How can an antibody grip a surface where greasy leucines lie among charged side chains and exposed loop backbone? This site on an AsnC family transcriptional regulator poses that problem: burying nonpolar atoms is favorable, but polar groups covered along with them need partners to replace the water they lose.

Target sequence: MTENFLLDPSDIRVLRVLQRDASQSIAEIARAAGMSQTPCWRRIKKLKEMGVIRQVAAIVDREAVGLGFVAYAFVKLTVPSRENMETFDKLVHHWQEVVTCERITGAVDYLIKVVTEDIKAYDNFLRLKLLDNTLVSDVQSRIVVNTVKDTVALPLRER

Starting antibody Fv: VH: EVQLVQSGAEVKKPGASVKVSCKASGYNFTDYGIHWVRQAPGQGLEWIGYIYPDIDLITYARKFQGRVTMTADTSTSTVYMELSSLRSEDTAVYYCARQDYIKGEQRAYWGQGTLVTVSS VL: DVQVTQSPSSLSASVGDRVTITCRSSQSFRRGNGKYFFSWYLHKPGKAPQLLIYEASTRQSGVPDRFSGSGSGTDFTLTISSLQPEDFATYYCQQAWAFKWTFGQGTKVEIK

Backbone model:
Amino acid sequence: MTENFLLDPSDIRVLRVLQRDASQSIAEIARAAGMSQTPCWRRIKKLKEMGVIRQVAAIVDREAVGLGFVAYAFVKLTVPSRENMETFDKLVHHWQEVVTCERITGAVDYLIKVVTEDIKAYDNFLRLKLLDNTLVSDVQSRIVVNTVKDTVALPLRER
Amino acid sequence: EVQLVQSGAEVKKPGASVKVSCKASGYNFTDYGIHWVRQAPGQGLEWIGYIYPDIDLITYARKFQGRVTMTADTSTSTVYMELSSLRSEDTAVYYCARQDYIKGEQRAYWGQGTLVTVSS
Amino acid sequence: DVQVTQSPSSLSASVGDRVTITCRSSQSFRRGNGKYFFSWYLHKPGKAPQLLIYEASTRQSGVPDRFSGSGSGTDFTLTISSLQPEDFATYYCQQAWAFKWTFGQGTKVEIK
């Protein structure tokens, strides 16, 4: 979030309802948030315009669509200069297999989440994309055995 | 089979621009970047820049900053290198090239070269 | 920026001679498995550059055994164990770094 937003308790209640299920009618959302429909609609509109609500999208079950393999990769750059980090950022946006990419502190430079069909597809991603360049010096993979929790909901607190 | 096929020779006057094309085939064009290299008469190989198609990843050698523009057309699998404000010392053979760092027995692919002559 | 210094700039040799060309890079670039982003190219007039050695010491497929590469860190050597008539050409080392290339100035190998 690039701005400092002042959200009141009603805004937070609306966000909590939406984080659970944004497909509800305005009447259902308003009831669950403890307000009438007109103020609720205006608050949702405001939150979207402010960028507090970034997007509304379906959450897809990856197993159901044949994307059964998840790995986290710790990536070390050959030279972690500003120019090289910006270059890596651009490459990552290009690679559809990468669903999350974060610069991290410590001994490595990036943590990426990679989703593929299976381990062969992951190995192909590593060999053909992530490592087929002079930018990346090392990759350490951590294979996801079981997903215990995977939520988009933030721990929102009323003020 | 991976192939890089370049446009034909060009003769230009000082101050003009030249645009050399490099058509790629035999692979998924948007998965690999292309380098441009030239050799002027009596000189060594000189790296000009790099373009990765379909994303904003373009790097130019410092010597060519401000005079070179590289573009790609994914619909035709073609990379272009345009050099402006031509001088006689820009007379050279220009190559496009791809070099791989992980896969395969073949690690380099070069275009046939394009002679650009700058004379009055 | 990375500079690469190659020596000698030219040499004269006879068929059968052992030839040694050296390069020094201002900075070392390698993968975690120890492989270097350093290559050797052969270039003849009218032809595209030909990759001879990659990863400092690995011969490209189809390159004869008489070509060998060695070195580590910033110092690299190309050796031609027994020079053949087709080997009279200009040789270039190449340091790759962050999607950029730096070539050495070249070594012209001429017949004595």
């Amino acid at each position: 979030m690039t701005e400092n937003f002042l959200l009141d308790p009603s805004d937070i209640r609306v966000l909590r309802v939406l984080q659970r299920d944004a497909s509800q009618s305005i009447a259902e959302i308003a009831r669950a948030a403890g307000m009438s429909q007109t103020p609720c609609w205006r608050r949702i509109k405001k939150l979207k315009e402010m960028g507090v609500i970034r997007q509304v999208a379906a959450i897809v079950d990856r197993e159901a669509v044949g994307l059964g393999f998840v790995a986290y990769a710790f990536v070390k750059l050959t030279v972690p200069s500003r120019e090289n980090m910006e270059t890596f950022d651009k490459l990552v946006h290009h690679w559809q297999e990468v669903v999350t990419c974060e610069r991290i502190t410590g001994a490595v430079d990036y943590l990426i989440k990679v989703v593929t069909e299976d381990i062969k597809a992951y190995d192909n991603f590593l060999r053909l994309k992530l490592l087929d360049n002079t930018l990346v010096s090392d990759v350490q993979s951590r294979i996801v055995v079981n997903t215990v929790k995977d939520t988009v909901a933030l721990p929102l607190r009323e003020r | 089979e991976v192939q890089l096929v370049q446009s034909g020779a060009e003769v230009k006057k000082p101050g003009a621009s030249v645009k050399v094309s490099c058509k790629a085939s035999g692979y998924n064009f948007t998965d690999y970047g292309i380098h441009w290299v030239r050799q002027a008469p009596g000189q060594g190989l000189e790296w000009i820049g790099y373009i990765y198609p379909d994303i904003d990843l373009i790097t130019y050698a410092r010597k060519f900053q401000g005079r070179v523009t590289m573009t790609a057309d994914t619909s035709t699998s073609t990379v272009y290198m345009e050099l402006s404000s031509l001088r006689s010392e820009d007379t050279a053979v220009y190559y496009c090239a791809r070099q791989d760092y992980i896969k395969g027995e073949q690690r380099a692919y070069w275009g046939q070269g394009t002679l650009v002559t700058v004379s009055s | 920026d990375v500079q690469v210094t190659q020596s000698p700039s030219s040499l004269s040799a006879s068929v059968g001679d052992r030839v040694t060309i050296t390069c020094r890079s201002s900075q070392s670039f390698r993968r975690g498995n120890g492989k270097y982003f350093f290559s050797w190219y052969l270039h003849k007039p009218g032809k595209a550059p030909q990759l001879l050695i990659y990863e400092a010491s690995t011969r490209q497929s189809g390159v004869p055994d008489r070509f060998s590469g060695s070195g580590s860190g910033t110092d690299f050597t190309l050796t031609i164990s027994s020079l053949q008539p087709e080997d009279f050409a200009t040789y270039y080392c190449q340091q790759a770094w962050a999607f950029k290339w730096t070539f050495g100035q070249g070594t012209k190998v001429e017949i004595k």

All structures and binding effects described here come from computation, and none was measured in a laboratory. Antibody residues are marked VH or VL, and unmarked residues belong to the target. Numbering is sequential along each chain. Each mutant is built on and compared with the current lead, initially the starting design.

## Mutant 1

Problem: What does VL F37->R do in CDR-L1?

Solution: Predicted binding is weaker. VL F37 rests against T134 in a target loop, whereas the arginine mutant cannot be placed reliably on the target. A flexible, charged chain is probably a poor substitute for the flat ring.

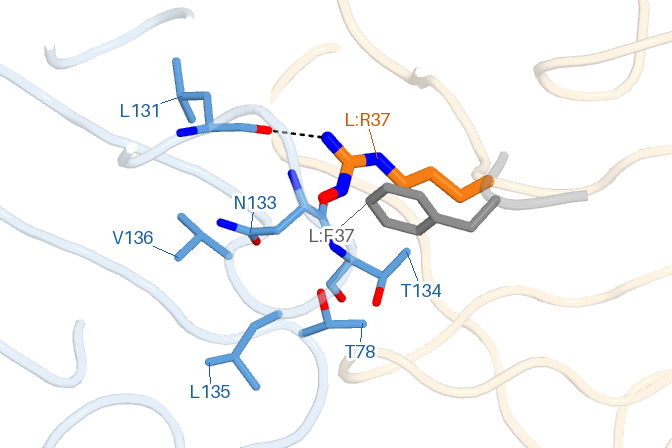
VL F37->R near T78, N133 and T134, with the old side chain gray, the new one orange and target residues blue. Throughout, dashed lines are the polar contacts of just the one model drawn; the text counts only contacts that most of the models share.

## Mutant 2

Problem: How does VL F29->T, also in CDR-L1, fare?

Solution: It weakens predicted binding. The phenylalanine covers loop residues T78 and V79, which threonine may be too short to reach. The mutant's own contacts are uncertain.

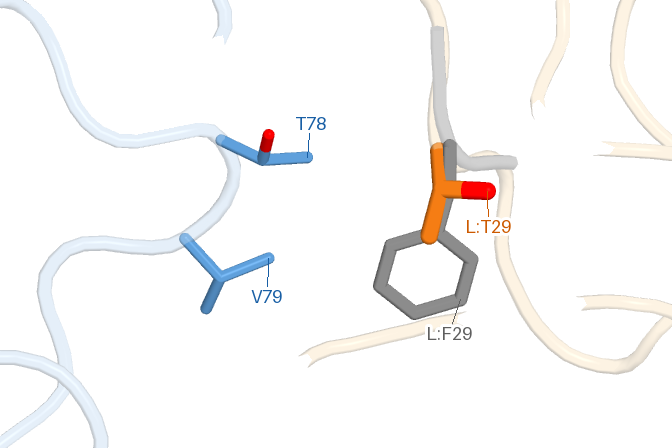
VL F29->T beside T78 and V79.

## Mutant 3

Problem: What follows from VH Y101->R in CDR-H3?

Solution: Binding is predicted to be weaker. The tyrosine lies along D132, N133 and T134 and has a backbone hydrogen bond with D132. Arginine could in principle pair with that aspartate, but no dependable complex emerges, suggesting that ring packing matters more.

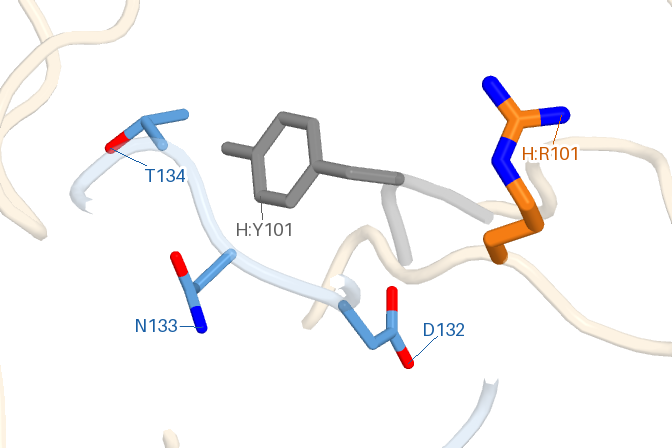
VH Y101->R overlaid on the current lead's pose, with D132, N133 and T134.

## Mutant 4

Problem: Does VH T30->D in CDR-H1 make a difference?

Solution: Predicted binding is about the same, so the swap is not kept. Both residues make a backbone hydrogen bond with H94 on a target helix. Another, between VH D56 and K90, disappears at no evident net cost.

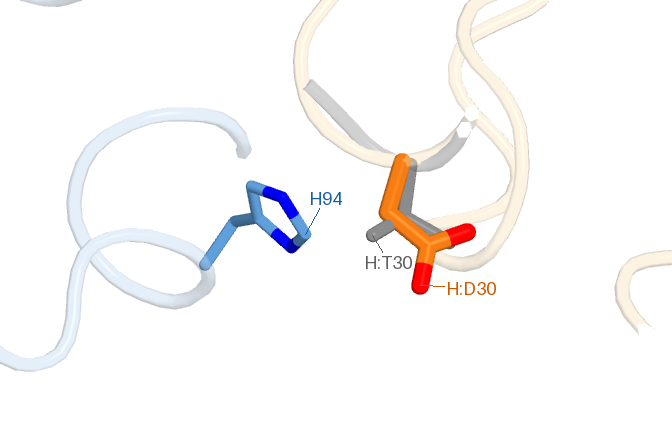
VH T30->D next to H94.

## Mutant 5

Problem: What happens when VL G32->Q adds a side chain to CDR-L1?

Solution: Predicted binding is essentially unchanged, and glycine stays. The main-chain hydrogen bond with S137 survives, as it needs no side chain. Glutamine also touches D138, without apparent benefit.

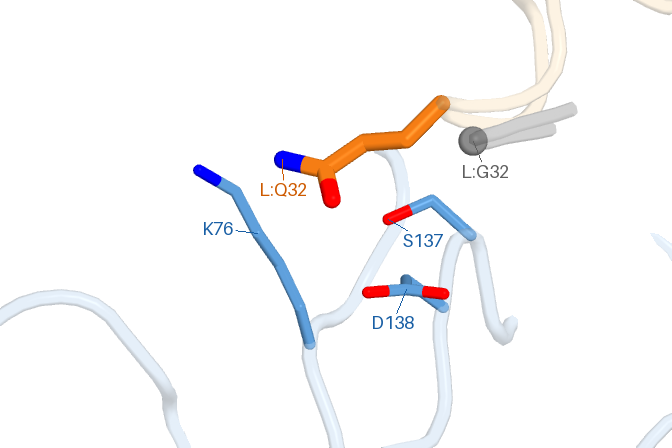
VL G32->Q with K76, S137 and D138.

## Mutant 6

Problem: What is the effect of VH D54->G in CDR-H2?

Solution: Predicted binding is stronger, and this becomes the current lead. Aspartate only grazes H94, while glycine makes a backbone hydrogen bond with it. VH D31 also gains a hydrogen bond to H94, and VH I55 meets K90, although VH D56 loses its bond to K90 and VH L57 leaves L91. Small, flexible glycine may let the loop settle better against the helix.

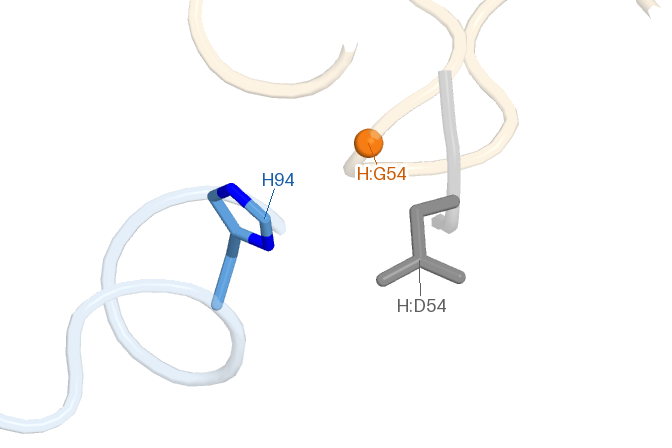
VH D54->G beside H94.

## Mutant 7

Problem: How does the current lead respond to VL F29->S?

Solution: Its predicted binding becomes far weaker. The ring that leans on V79 is gone, and the model finds no convincing arrangement. As with threonine, a small polar residue seems unable to replace that nonpolar surface.

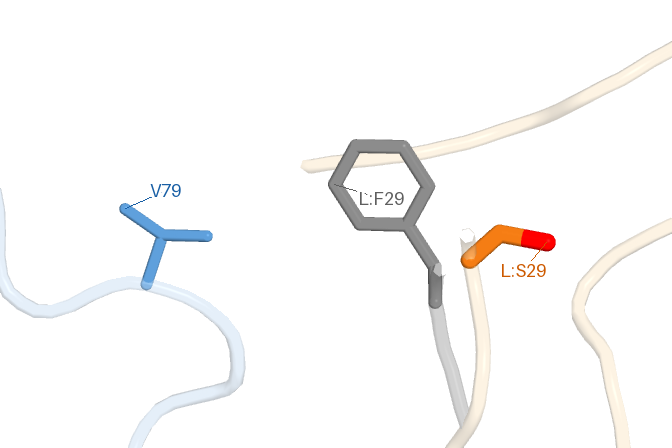
VL F29->S next to V79.

## Mutant 8

Problem: What comes of VL F37->K?

Solution: Much weaker binding is predicted. Here the phenylalanine contacts both T78 and T134, while lysine leaves the binding geometry unresolved. Together with the arginine result, this suggests that a long cation fits poorly against these threonines.

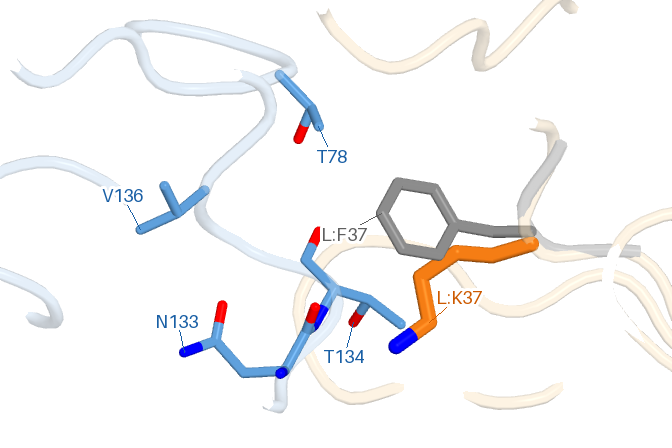
VL F37->K overlaid on the current lead's pose, with T78, N133, T134 and V136.

## Mutant 9

Problem: What does VL A96->V change in CDR-L3?

Solution: It makes predicted binding far weaker. Alanine scarcely reaches T134, and the valine mutant has no trustworthy placement, so contacts offer little explanation. The branched side chain may crowd its neighbors.

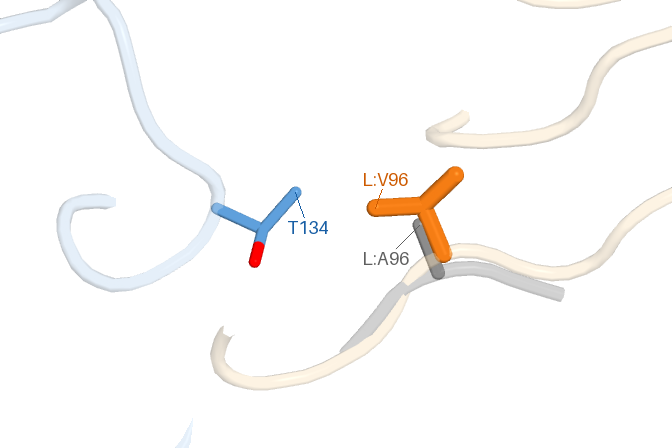
VL A96->V near T134.

## Mutant 10

Problem: How does VH I102->D play out in CDR-H3?

Solution: Predicted binding is much weaker. Isoleucine nestles against R127, L131 and D132, with a backbone hydrogen bond to D132. The mutant yields no reliable complex, plausibly because aspartate removes nonpolar packing and brings a like charge toward D132.

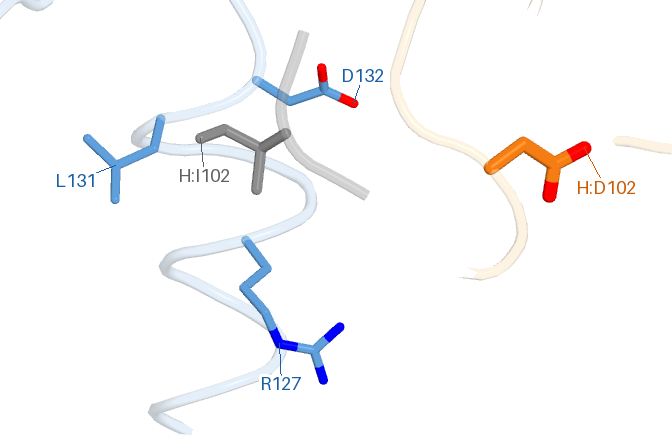
VH I102->D overlaid on the current lead's pose, with R127, L131 and D132.

## Mutant 11

Problem: What about an amide, through VH T30->N?

Solution: The swap strengthens predicted binding and joins VH D54->G in the current lead. Asparagine makes the same backbone hydrogen bond with H94 as threonine and aspartate do, so the contacts do not explain its advantage.

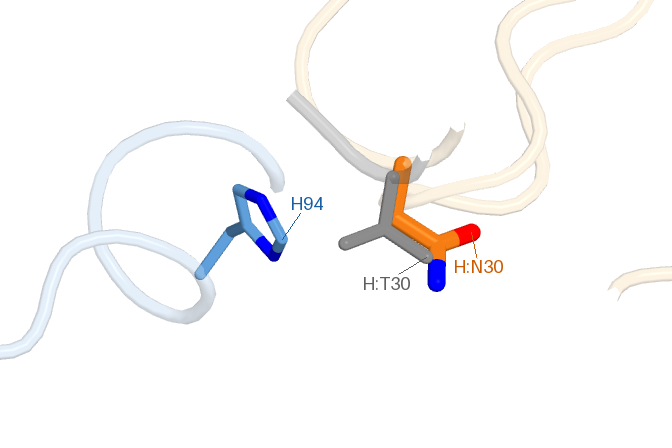
VH T30->N beside H94.

## Mutant 12

Problem: What happens when VH Y101->F removes a hydroxyl?

Solution: Predicted binding is weaker. Phenylalanine preserves the backbone bond with D132 and the packing against N133 and T134. Elsewhere, however, VH L57 leaves T87 and VL A98 loses its main-chain bond with T134. The hydroxyl may help indirectly to position the interface.

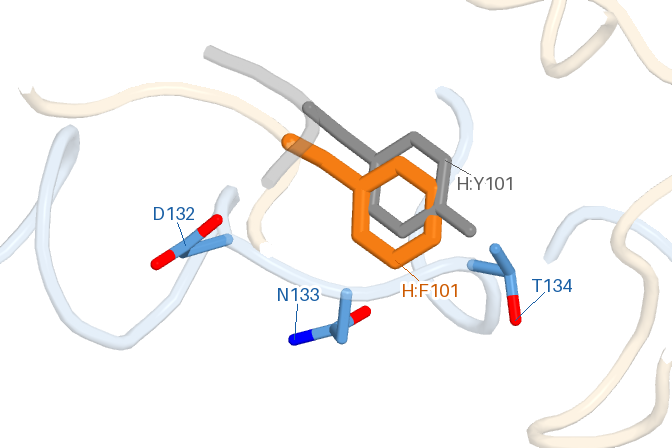
VH Y101->F with D132, N133 and T134.

## Mutant 13

Problem: How does the uncharged swap VL F37->N compare?

Solution: Weaker binding is predicted. Asparagine still touches T134, but VL F29 loses V79 and VL R31 loses its hydrogen bond to the V136 backbone. Charge alone therefore cannot explain this position's preferences, and the ring may also brace CDR-L1.

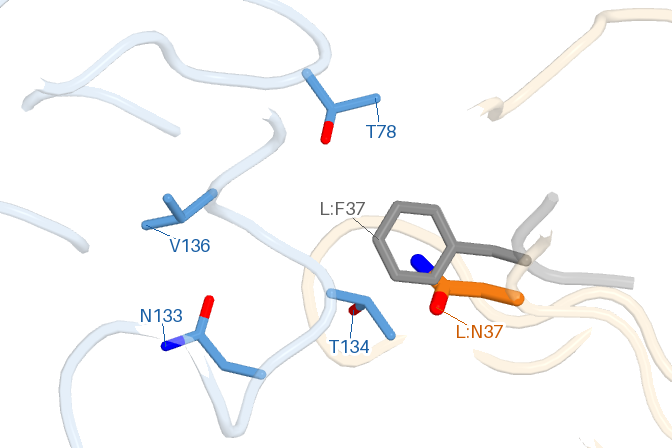
VL F37->N among T78, N133, T134 and V136.

## Mutant 14

Problem: What results from VH I55->E in CDR-H2?

Solution: Predicted binding weakens sharply. Isoleucine spans K90, L91 and H94, while the glutamate mutant's position is uncertain. Burying a carboxylate against L91 probably costs more than any attraction to K90 repays.

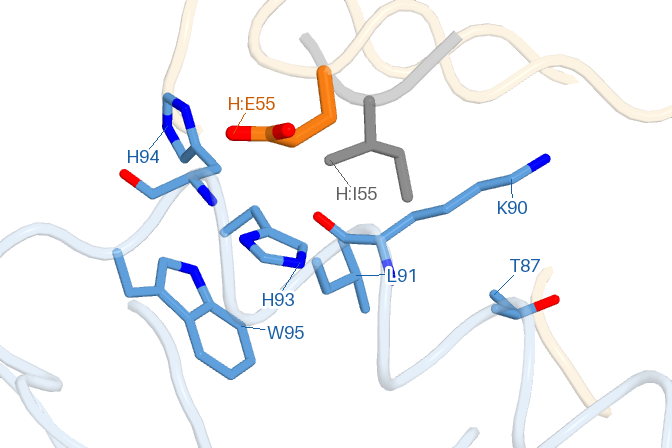
VH I55->E near T87, K90, L91 and H94.

## Mutant 15

Problem: How does a nonpolar replacement, VL F29->M, perform?

Solution: Binding is predicted to be far weaker. Methionine touches V79 just as phenylalanine does, so the contacts leave the drop unexplained. With threonine and serine also disfavored, the rigid ring itself may be what counts.

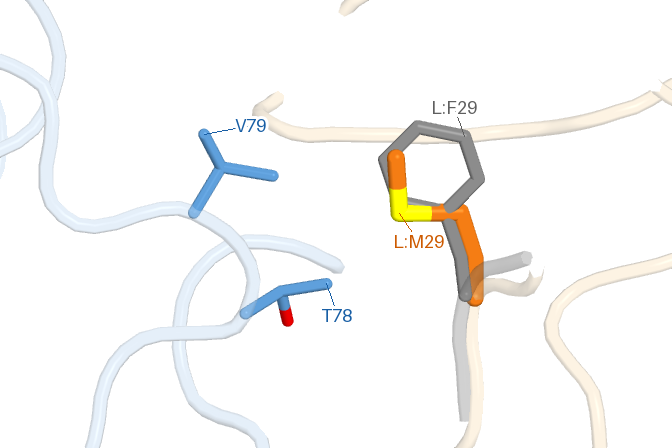
VL F29->M beside T78 and V79.

## Mutant 16

Problem: What does VL W97->V do in CDR-L3?

Solution: Predicted binding is far stronger, and the swap enters the current lead. Tryptophan only brushes T134, whereas valine sits against T78. VH Y32 gains a hydrogen bond to D132, and VH Y101 packs against that residue. VH I102 trades L131 for L128 and gives up its backbone bond with D132, while VH L57 leaves T87. Shedding bulk may let both chains reseat.

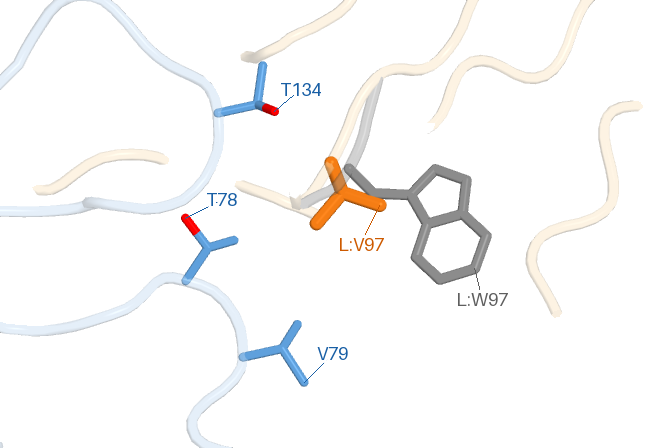
VL W97->V with T78, V79 and T134.

## Mutant 17

Problem: What is the effect of VL A96->Y next door?

Solution: Predicted binding is much weaker, so alanine stays. Tyrosine makes fuller contact with T134. VH I102 regains L131 and its backbone bond with D132, ceding L128 to VH K103, but VH Y32 loses its bond to D132. This partly reverses the preceding rearrangement and, like valine at this position, suggests that extra bulk disturbs the fit.

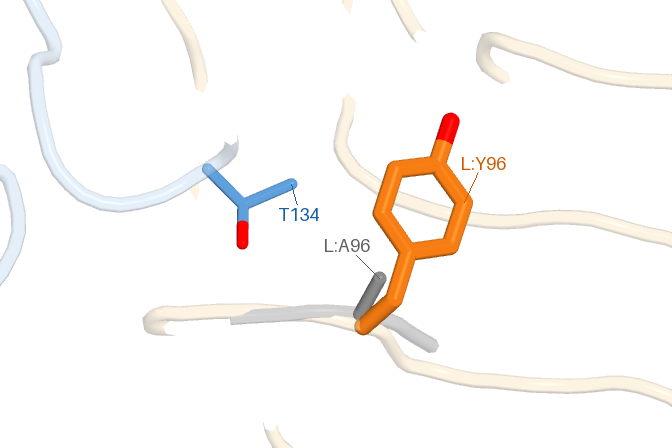
VL A96->Y near T134.

## What the site favors

The best design of the series carries VH T30->N + VH D54->G + VL W97->V. Its predicted binding is far stronger than the starting design's, and its interface is modelled with confidence.

Final Fv: VH: EVQLVQSGAEVKKPGASVKVSCKASGYNFNDYGIHWVRQAPGQGLEWIGYIYPGIDLITYARKFQGRVTMTADTSTSTVYMELSSLRSEDTAVYYCARQDYIKGEQRAYWGQGTLVTVSS VL: DVQVTQSPSSLSASVGDRVTITCRSSQSFRRGNGKYFFSWYLHKPGKAPQLLIYEASTRQSGVPDRFSGSGSGTDFTLTISSLQPEDFATYYCQQAVAFKWTFGQGTKVEIK

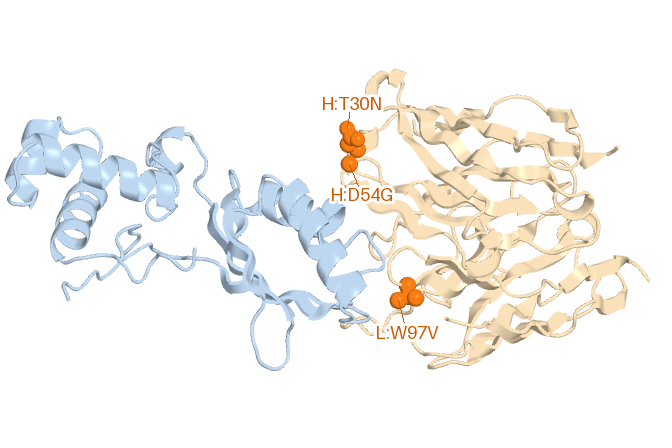
The whole final complex, with the target pale blue, the binder pale orange and side chains that differ from the start as orange spheres.

Against the target's loops, the predictions favor aromatic rings: VL F29 on T78 and V79, VL F37 on T78 and T134, and VH Y101, hydroxyl included, along D132 to T134. Branched nonpolar side chains suit the helices, with VH I55 across K90, L91 and H94, and VH I102 on L128. In the model, VL F99 bridges helix and loop, VL R31 bonds to exposed backbone, and salt bridges join VL K100 to E83 and VH E105 to R127, though no swap tests these.

Around this core, the predictions prefer compact residues: glycine at VH 54, alanine at VL 96 and valine at VL 97, along with asparagine at VH 30 beside H94. They argue against enlarging VL A96, giving up the CDR-L1 rings, or putting a charge in place of a packing residue, even when an opposite charge lies nearby on the target.